# Reading an antibody interface with a MarR family regulator

The target is a MarR family transcriptional regulator from Bacillaceae.

Target sequence: MSYEEYRVFLKLLGKLDFENYIRVTQTEIAKELGMKQPSVARAIKGLLEQDIIRKGPKVGNSNTYRLNPMIGHKGQGINKTKKEYEHLKRIK

Starting antibody Fv, with each chain numbered sequentially: VH: EVQLVESGGGLVQPGGSLRLSCAASGYSIRDRSIHWVRQAPGKGLEWVGMILLSLGIIRFNPNFKDRFTISADTSKNTAYLQMNSLRAEDTAVYYCATIDSDASYFYYWGQGTLVTVSS VL: DIQMTQSPSSLSASVGDRVTITCKSSQSITTSKYGFNFLAWYQQKPGKAPKLLIYWADELASGVPSRFSGSGSGTDFTLTISSLQPEDFATYYCQQDYSGLITFGQGTKVEIK

Co-folded model of the target and the binder:
């Protein structure tokens, strides 16, 4: 997992709802991380291909994503999931 | 273009061990999860477990956790299912499978390899 | 874990018939916020690996003929073949991925006659 994928992944973890869904635009992520939109798009594509996140249905014009349930879970599990991955300063 | 090929099946005695291989081509196993699914003769599908190398994650169906392990060798682009303490009920065709990023469900499957556990 | 129960276990039908297969989960596999269904359908022919037909309960996978359709929510899901073709004689499986433990239905065998 690349550094940009890791940054985007941690940002998405912070946006999980109770059911592990994320409703967000790539423009929002780019602004919040100080990344260019093409870099965010590539990172999201990589996370999808790696089965780290999964595509969900659109809500209005917004894409949704789901955390792969095998990686982590909502609620109390979200804090443990974040801590589990934050100490990995670089994913090999 | 994505292909998965299982190998290493065969006849084994109860209590024995066997290692299955899932050779991937058309993509790197660093970039996708690999799942193992089995099917006993005349029976349905049963998920065994998975490996996700990019996060170092391995997950198992609880029925197999203590007897089976999953590993990978990125230099050979191959995942492994190590099966120990085999029983007659482990007789099955073993498939490896991976997801399609658009659907996030098992679109790509290997042909399967038969494991027979018999005296 | 979430148990998936299919019915019927087998059926016989003629080419051109409308075929309906049901799948019932032991608990809801539908998200409350968006109504998203964590259910897929697979077709398997003898000696072959399963083939993905439908995901999210009602979305056709790439290359799947439009005579296949899926519906349902909550705990009750249906696969329909609107006009059975000779190549549709196979076993069909539902699968949930709502939790971190994937489970399949027992299968429904569709036979000619």
């Amino acid at each position: 997992m690349s550094y940009e994928e890791y940054r985007v992944f941690l940002k998405l973890l912070g946006k999980l709802d109770f059911e592990n869904y994320i409703r967000v635009t790539q423009t929002e992520i780019a602004k919040e991380l100080g990344m260019k939109q093409p870099s965010v798009a590539r990172a999201i594509k990589g996370l999808l291909e790696q089965d780290i996140i999964r595509k969900g249905p659109k809500v209005g014009n917004s894409n949704t994503y789901r955390l792969n349930p095998m990686i982590g879970h909502k609620g109390q599990g979200i804090n443990k999931t974040k801590k589990e991955y934050e100490h990995l300063k670089r994913i090999k | 273009e994505v292909q998965l090929v299982e190998s290493g099946g065969g006849l084994v005695q109860p209590g024995g061990s066997l290692r299955l291989s899932c050779a991937a081509s058309g993509y790197s196993i660093r970039d996708r999860s690999i799942h193992w699914v089995r099917q006993a003769p005349g029976k349905g599908l049963e998920w065994v477990g998975m490996i996700l190398l990019s996060l170092g994650i391995i997950r198992f169906n609880p029925n197999f956790k203590d007897r089976f392990t999953i590993s990978a060798d990125t230099s050979k682009n191959t995942a492994y299912l190590q099966m120990n303490s085999l029983r007659a009920e482990d007789t099955a065709v073993y498939y490896c499978a991976t997801i399609d990023s658009d659907a996030s469900y098992f679109y790509y499957w290997g042909q399967g390899t038969l494991v027979t556990v018999s005296s | 874990d979430i148990q998936m129960t299919q019915s019927p276990s087998s059926l016989s039908a003629s080419v051109g018939d409308r075929v309906t297969i049901t799948c019932k989960s032991s608990q809801s596999i539908t998200t409350s916020k968006y109504g998203f269904n964590f259910l897929a359908w697979y077709q398997q022919k003898p000696g072959k690996a399963p083939k993905l037909l439908i995901y999210w309960a009602d979305e056709l996978a790439s290359g799947v003929p439009s005579r296949f359709s899926g519906s349902g929510s909550g705990t009750d899901f249906t696969l329909t073949i609107s006009s059975l073709q000779p190549e549709d004689f196979a076993t069909y499986y539902c699968q949930q991925d709502y939790s971190g433990l994937i489970t399949f239905g027992q299968g429904t065998k569709v036979e000619i006659k």

Nothing here has been tested at the bench: the structures and all effects on binding are computed predictions.

## Heavy CDR-H2

Q: Heavy S54 hydrogen-bonds to target Q50. How does the mutant heavy S54→R compare with the starting antibody, which serves as the parent sequence?

A: It ranks about the same, so the parent sequence stays. The arginine only grazes target M1 and Q50, the hydrogen bond is gone, and heavy S101 loses contact with target E49. The serine's bond seems dispensable, though the longer side chain finds little to do in its place.

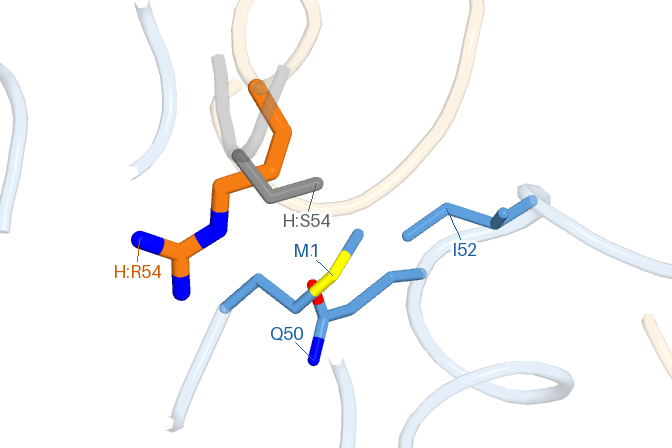
Heavy S54→R near target M1, Q50 and I52, with the old side chain in gray, the new one in orange and target residues in blue. Dashes in these pictures mark polar contacts in a single prediction; only those that persist from model to model count as bonds in the text.

Q: Next door, heavy L55 rests against target M1, I52, I71 and Y85. What does heavy L55→S do?

A: This mutant ranks worse and is set aside. Its position on the target cannot be predicted reliably, so there are no new contacts to read. Leucine suits a largely hydrophobic patch, and a small, polar serine probably leaves that surface uncovered.

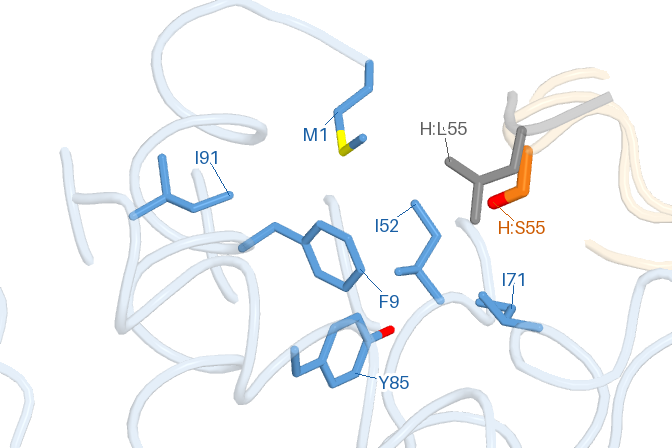
Heavy L55→S with target M1, F9, I52, I71, Y85 and I91.

## The light-chain loops and heavy CDR-H3

Q: Light F38, in CDR-L1, lies against target Y21 and R66. What follows from adding a hydroxyl with light F38→Y?

A: The ranking holds level, and the parent sequence keeps its phenylalanine. Tyrosine preserves both contacts and adds a hydrogen bond to target R66. A new hydrogen bond need not improve predicted binding, perhaps because both partners must give up bonds to water to form it.

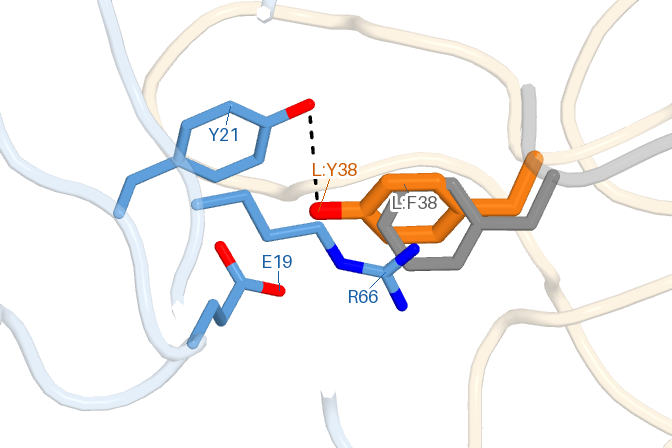
Light F38→Y with target E19, Y21 and R66.

Q: Heavy D102, in CDR-H3, forms a salt bridge with target K55. How does heavy D102→E fare?

A: It ranks alongside the parent sequence and is not adopted. Glutamate makes the same salt bridge, while heavy L52 loses its contact with target I71. A flexible lysine can plausibly meet an acid of either length.

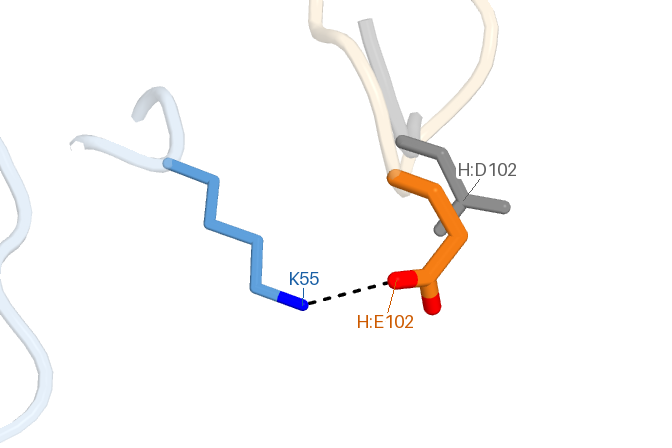
Heavy D102→E with target K55.

Q: Light F36, in CDR-L1, touches target Y21 and P57. Light D97, in CDR-L3, forms salt bridges with target R54 and R66, plus a backbone hydrogen bond to R66. What happens with light F36→Y and light D97→S together?

A: The pair ranks worse, and neither replacement is kept. The prediction settles on no trustworthy arrangement of the complex. Removing a negative charge from between two arginines is a plausible cause, but the tyrosine may also contribute, and this mutant cannot separate the two.

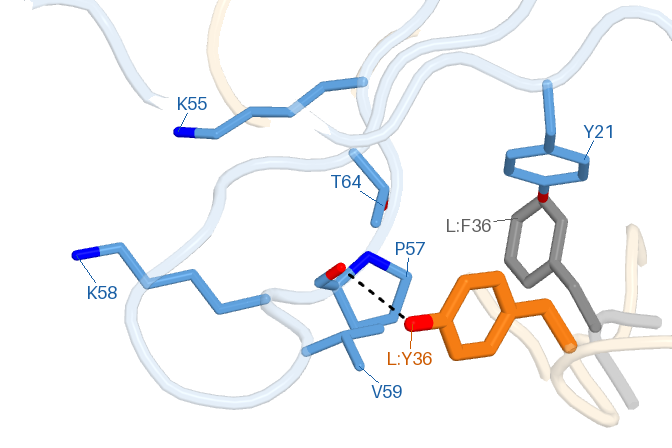
Light F36→Y with target Y21, K55, P57, K58, V59 and T64.

Q: Light F36 still touches target Y21 and P57, while light E59, in CDR-L2, has no lasting contact with the target. How does light F36→V with light E59→Y compare?

A: This mutant ranks better and becomes the parent sequence. Valine keeps the contacts with target Y21 and P57 despite its smaller size, and the new tyrosine also settles against P57. Aromatic rings often sit well on proline, which offers one explanation. The compact valine may fit better too, so the credit belongs to the pair.

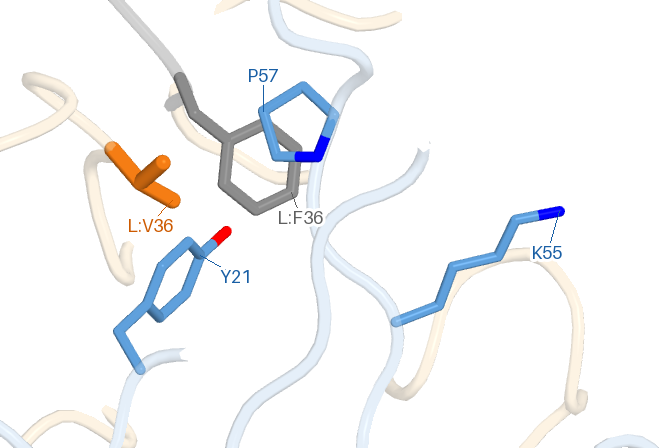
Light F36→V with target Y21, K55 and P57.

Q: Light S32, in CDR-L1, hydrogen-bonds to target E19 through both its backbone and its side chain. What comes of placing a positive charge there with light S32→R?

A: The rank is essentially unchanged, and serine stays. The backbone bond survives, but the side-chain bond disappears and no salt bridge replaces it. Opposite charges probably need suitable geometry as well as proximity to pay off.

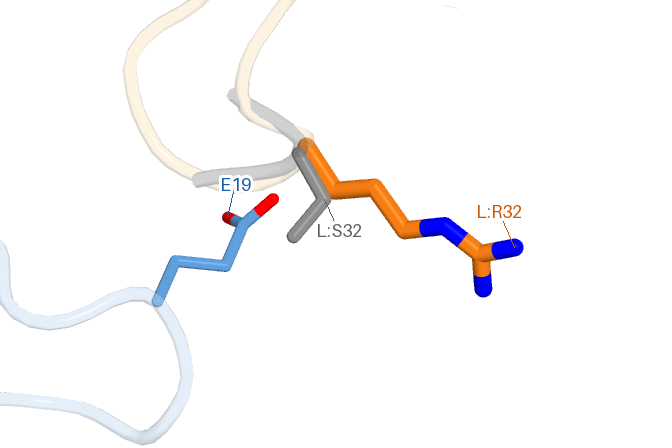
Light S32→R with target E19, the old binder overlaid on the new pose.

Q: In CDR-H3, heavy I99 leans on target D51 and heavy S101 on target L48. What is the effect of heavy I99→R with heavy S101→D?

A: The mutant ranks far worse and is dropped. No dependable pose emerges, so any explanation is tentative. Arginine might seem a natural partner for target D51, but it may not fit where isoleucine does. The new aspartate, meanwhile, would sit near hydrophobic target L48 and acidic E49 and D51. Either replacement, or both, could be responsible.

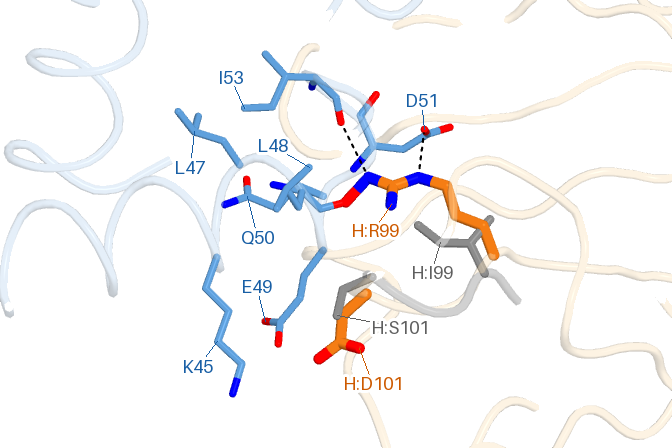
Heavy I99→R and heavy S101→D with the target stretch from L47 to D51, plus K45 and I53.

Q: Light Q27, in CDR-L1, makes no sustained contact with the target. Where does light Q27→F rank?

A: About where the parent sequence does, so glutamine remains. The phenylalanine does not engage the target either. A large hydrophobic group has little to offer when it finds no surface to cover.

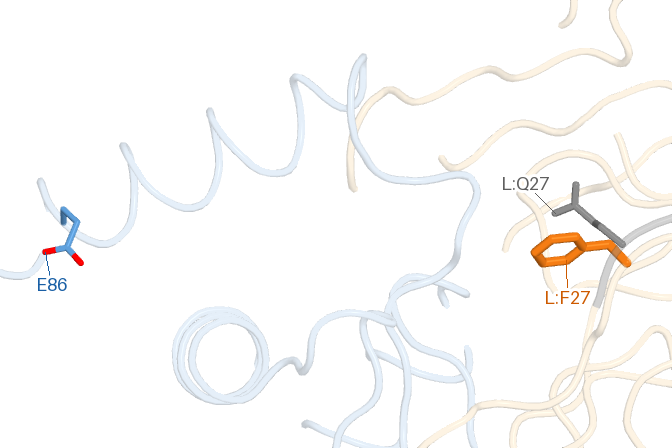
Light Q27→F with target E86.

## Heavy CDR-H1 and CDR-H2

Q: Heavy D31, in CDR-H1, shares a backbone-to-backbone hydrogen bond with target Q50. How does the charge reversal heavy D31→R fare?

A: It ranks far better, and this mutant takes over as the parent sequence. The arginine forms a salt bridge with target E5 and lies against Q50, although the backbone bond is no longer seen. With target E49 also nearby, the likely reason is that a long, positive side chain suits an acidic neighbourhood where aspartate was a poor match. Unlike the arginines tried at heavy 54 and light 32, this one pairs with an acid.

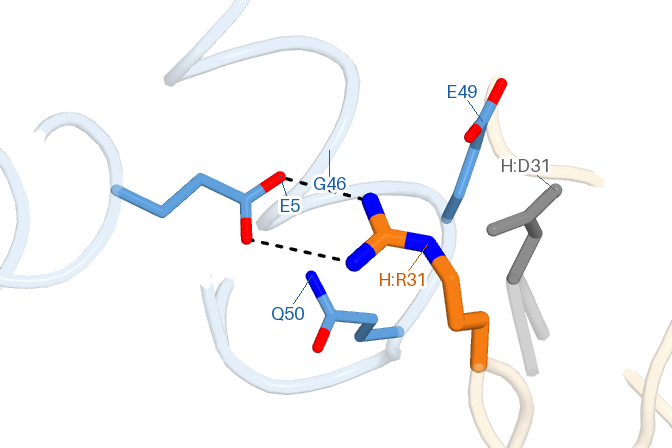
Heavy D31→R with target E5, G46, E49 and Q50.

Q: In the current parent sequence, heavy L52 contacts target D51, I52 and I71, and heavy L55 contacts target I52 and I71. What happens when both become aromatic, with heavy L52→W and heavy L55→Y?

A: The result ranks far worse, and both leucines stay. Tryptophan hydrogen-bonds to the backbone of target Q50 and touches D51, N68 and I71. Tyrosine reaches target M1, I52, I71 and G77 and hydrogen-bonds to T81. Heavy R31 gains a backbone bond to target Q50, while heavy S54 loses touch with that residue.

These contacts look respectable and do not explain the drop. The rings may be too bulky for a surface that leucines fit closely, but this mutant alone cannot assign the cost to either one.

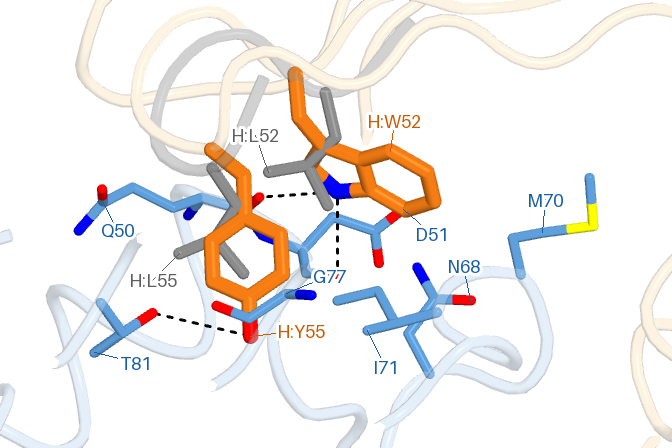
Heavy L52→W and heavy L55→Y with target Q50, D51, N68, M70, I71, G77 and T81.

## Light CDR-L1

Q: Light V36 sits against target Y21 and P57. What does the slightly longer side chain of light V36→L bring?

A: The mutant ranks worse, so valine is retained. Leucine touches the same target residues, but light T31 loses its contact with Y21. The different shape may nudge the loop out of place. Phenylalanine was also accommodated here in the starting antibody, so a simple size limit is unlikely to be the whole story.

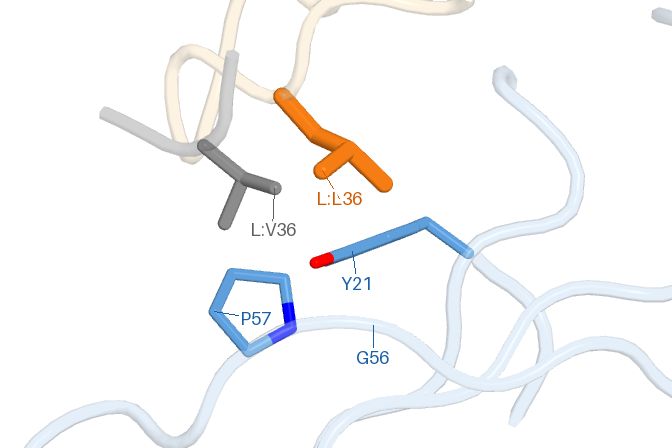
Light V36→L with target Y21, G56 and P57.

## Heavy CDR-H3 and its neighbouring loops

Q: Heavy A103, in CDR-H3, has no regular contact with the target. How does heavy A103→T compare?

A: It ranks better and is carried forward as the parent sequence. Threonine merely brushes target K55, but heavy H35 gains a hydrogen bond to target D51. The benefit is probably indirect: a side chain branched close to the backbone may adjust the loop and help other residues seat themselves.

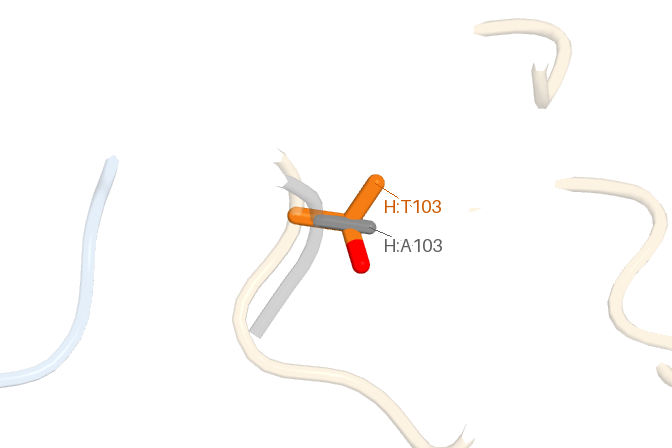
Heavy A103→T, with no target residue close enough to be drawn.

Q: Heavy S104 lies against target R54 and hydrogen-bonds to the backbone of K55. Light S99, in CDR-L3, just skims target P69. What results from heavy S104→Y with light S99→D?

A: Together they rank worse, and the parent sequence stands. Tyrosine keeps the serine's contacts, and aspartate only skims target P69 and H73, but the antibody shifts on the target. Heavy S54 and R59 gain hydrogen bonds to the backbone of target Q50 and I71, respectively, and heavy L55 reaches Y85.

In exchange, heavy R31 loses both its salt bridge with target E5 and its contact with Q50, and heavy S33 loses its hydrogen bond to D51. Those losses probably outweigh the gains, though it is unclear which replacement drives the movement.

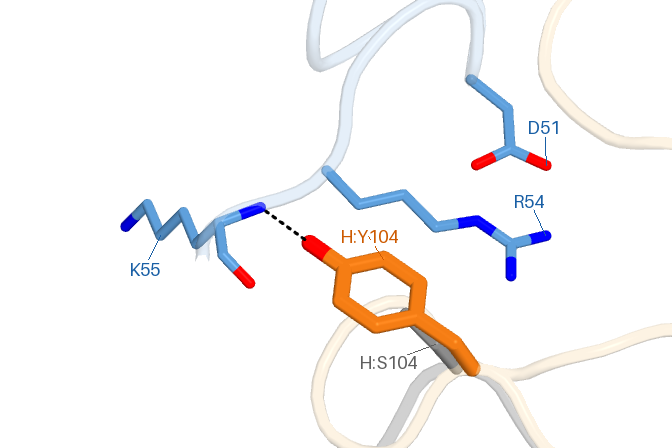
Heavy S104→Y with target D51, R54 and K55, the old binder overlaid on the new pose.

Q: Heavy L55, in CDR-H2, contacts target I52 and I71. What does heavy L55→Y do with heavy L52 left in place?

A: It ranks worse and is not taken up. Tyrosine keeps target I71 but leaves I52, touching F9 and E84 and hydrogen-bonding to the backbone of T81. Heavy S54 gains a bond to the backbone of target Q50, and heavy I57 gains contact with M70. However, heavy S33 loses its close fit against target D51, and heavy H35 loses both its bond to D51 and its contact with M70.

The ring appears to reach new partners at the expense of established ones, so it may also account for part of the drop seen alongside heavy L52→W. Since serine ranks worse too, this site seems to suit a medium-sized hydrophobic side chain.

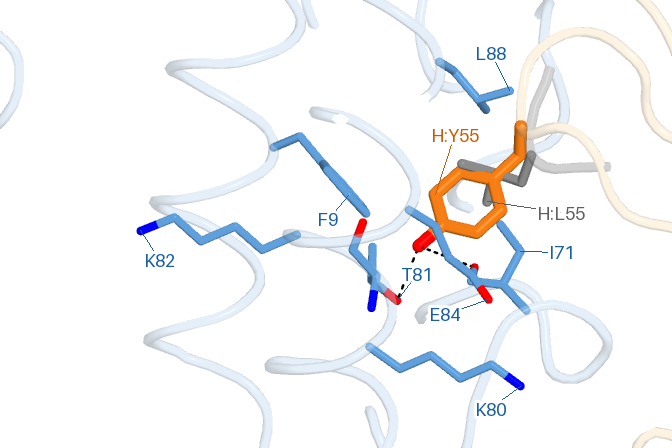
Heavy L55→Y with target F9, I71, K80, T81, K82, E84 and L88.

## The whole interface

The best design combines heavy D31→R, heavy A103→T, light F36→V and light E59→Y. It ranks far better than the starting antibody, and its interface is predicted with confidence.

Final sequence: VH: EVQLVESGGGLVQPGGSLRLSCAASGYSIRRRSIHWVRQAPGKGLEWVGMILLSLGIIRFNPNFKDRFTISADTSKNTAYLQMNSLRAEDTAVYYCATIDSDTSYFYYWGQGTLVTVSS VL: DIQMTQSPSSLSASVGDRVTITCKSSQSITTSKYGVNFLAWYQQKPGKAPKLLIYWADYLASGVPSRFSGSGSGTDFTLTISSLQPEDFATYYCQQDYSGLITFGQGTKVEIK

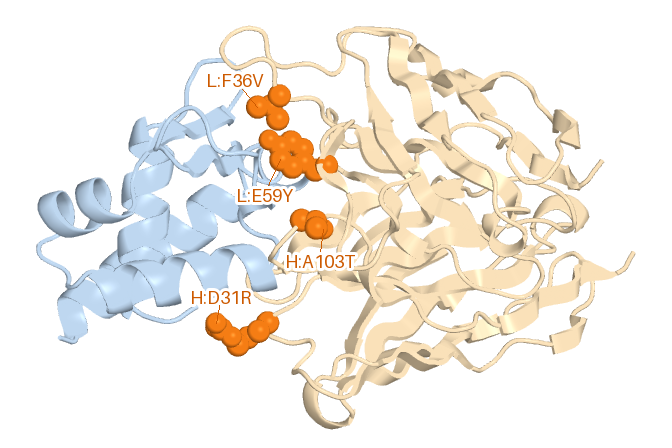
The final complex, with the target in pale blue, the binder in pale orange and the side chains that differ from the start as orange spheres.

## What this target wants from a binder

The predictions favor matching the target's charges at specific positions. A long, positive side chain at heavy 31 reaches target E5 and gives the largest predicted gain. An acid at light 97 pairs with target R54 and R66 and appears worth keeping, although it was never replaced alone. Target D51 takes hydrogen bonds from heavy S33 and H35, with heavy I99 alongside.

Target I52, M70 and I71 form a hydrophobic patch, covered mainly by heavy H35, W47, M50, L52, L55 and I57 and light I102. Leucine is favored at heavy 55 over both serine and tyrosine.

Around target Y21 and P57, the predictions favor the aromatic light Y34, F38, W56 and Y59, with valine preferred to leucine at light 36. In CDR-H3, threonine is preferred to alanine at heavy 103, and heavy S104 bonds to the backbone of target K55.

The combinations to avoid are aromatics at heavy 52 and 55, arginine at heavy 99 with aspartate at heavy 101, tyrosine at light 36 with serine at light 97, and tyrosine at heavy 104 with aspartate at light 99. The replacements tried at heavy 54 and 102 and light 27, 32 and 38 make little difference. Overall, the predictions favor additions that leave the contacts with target E5, D51 and M70 intact.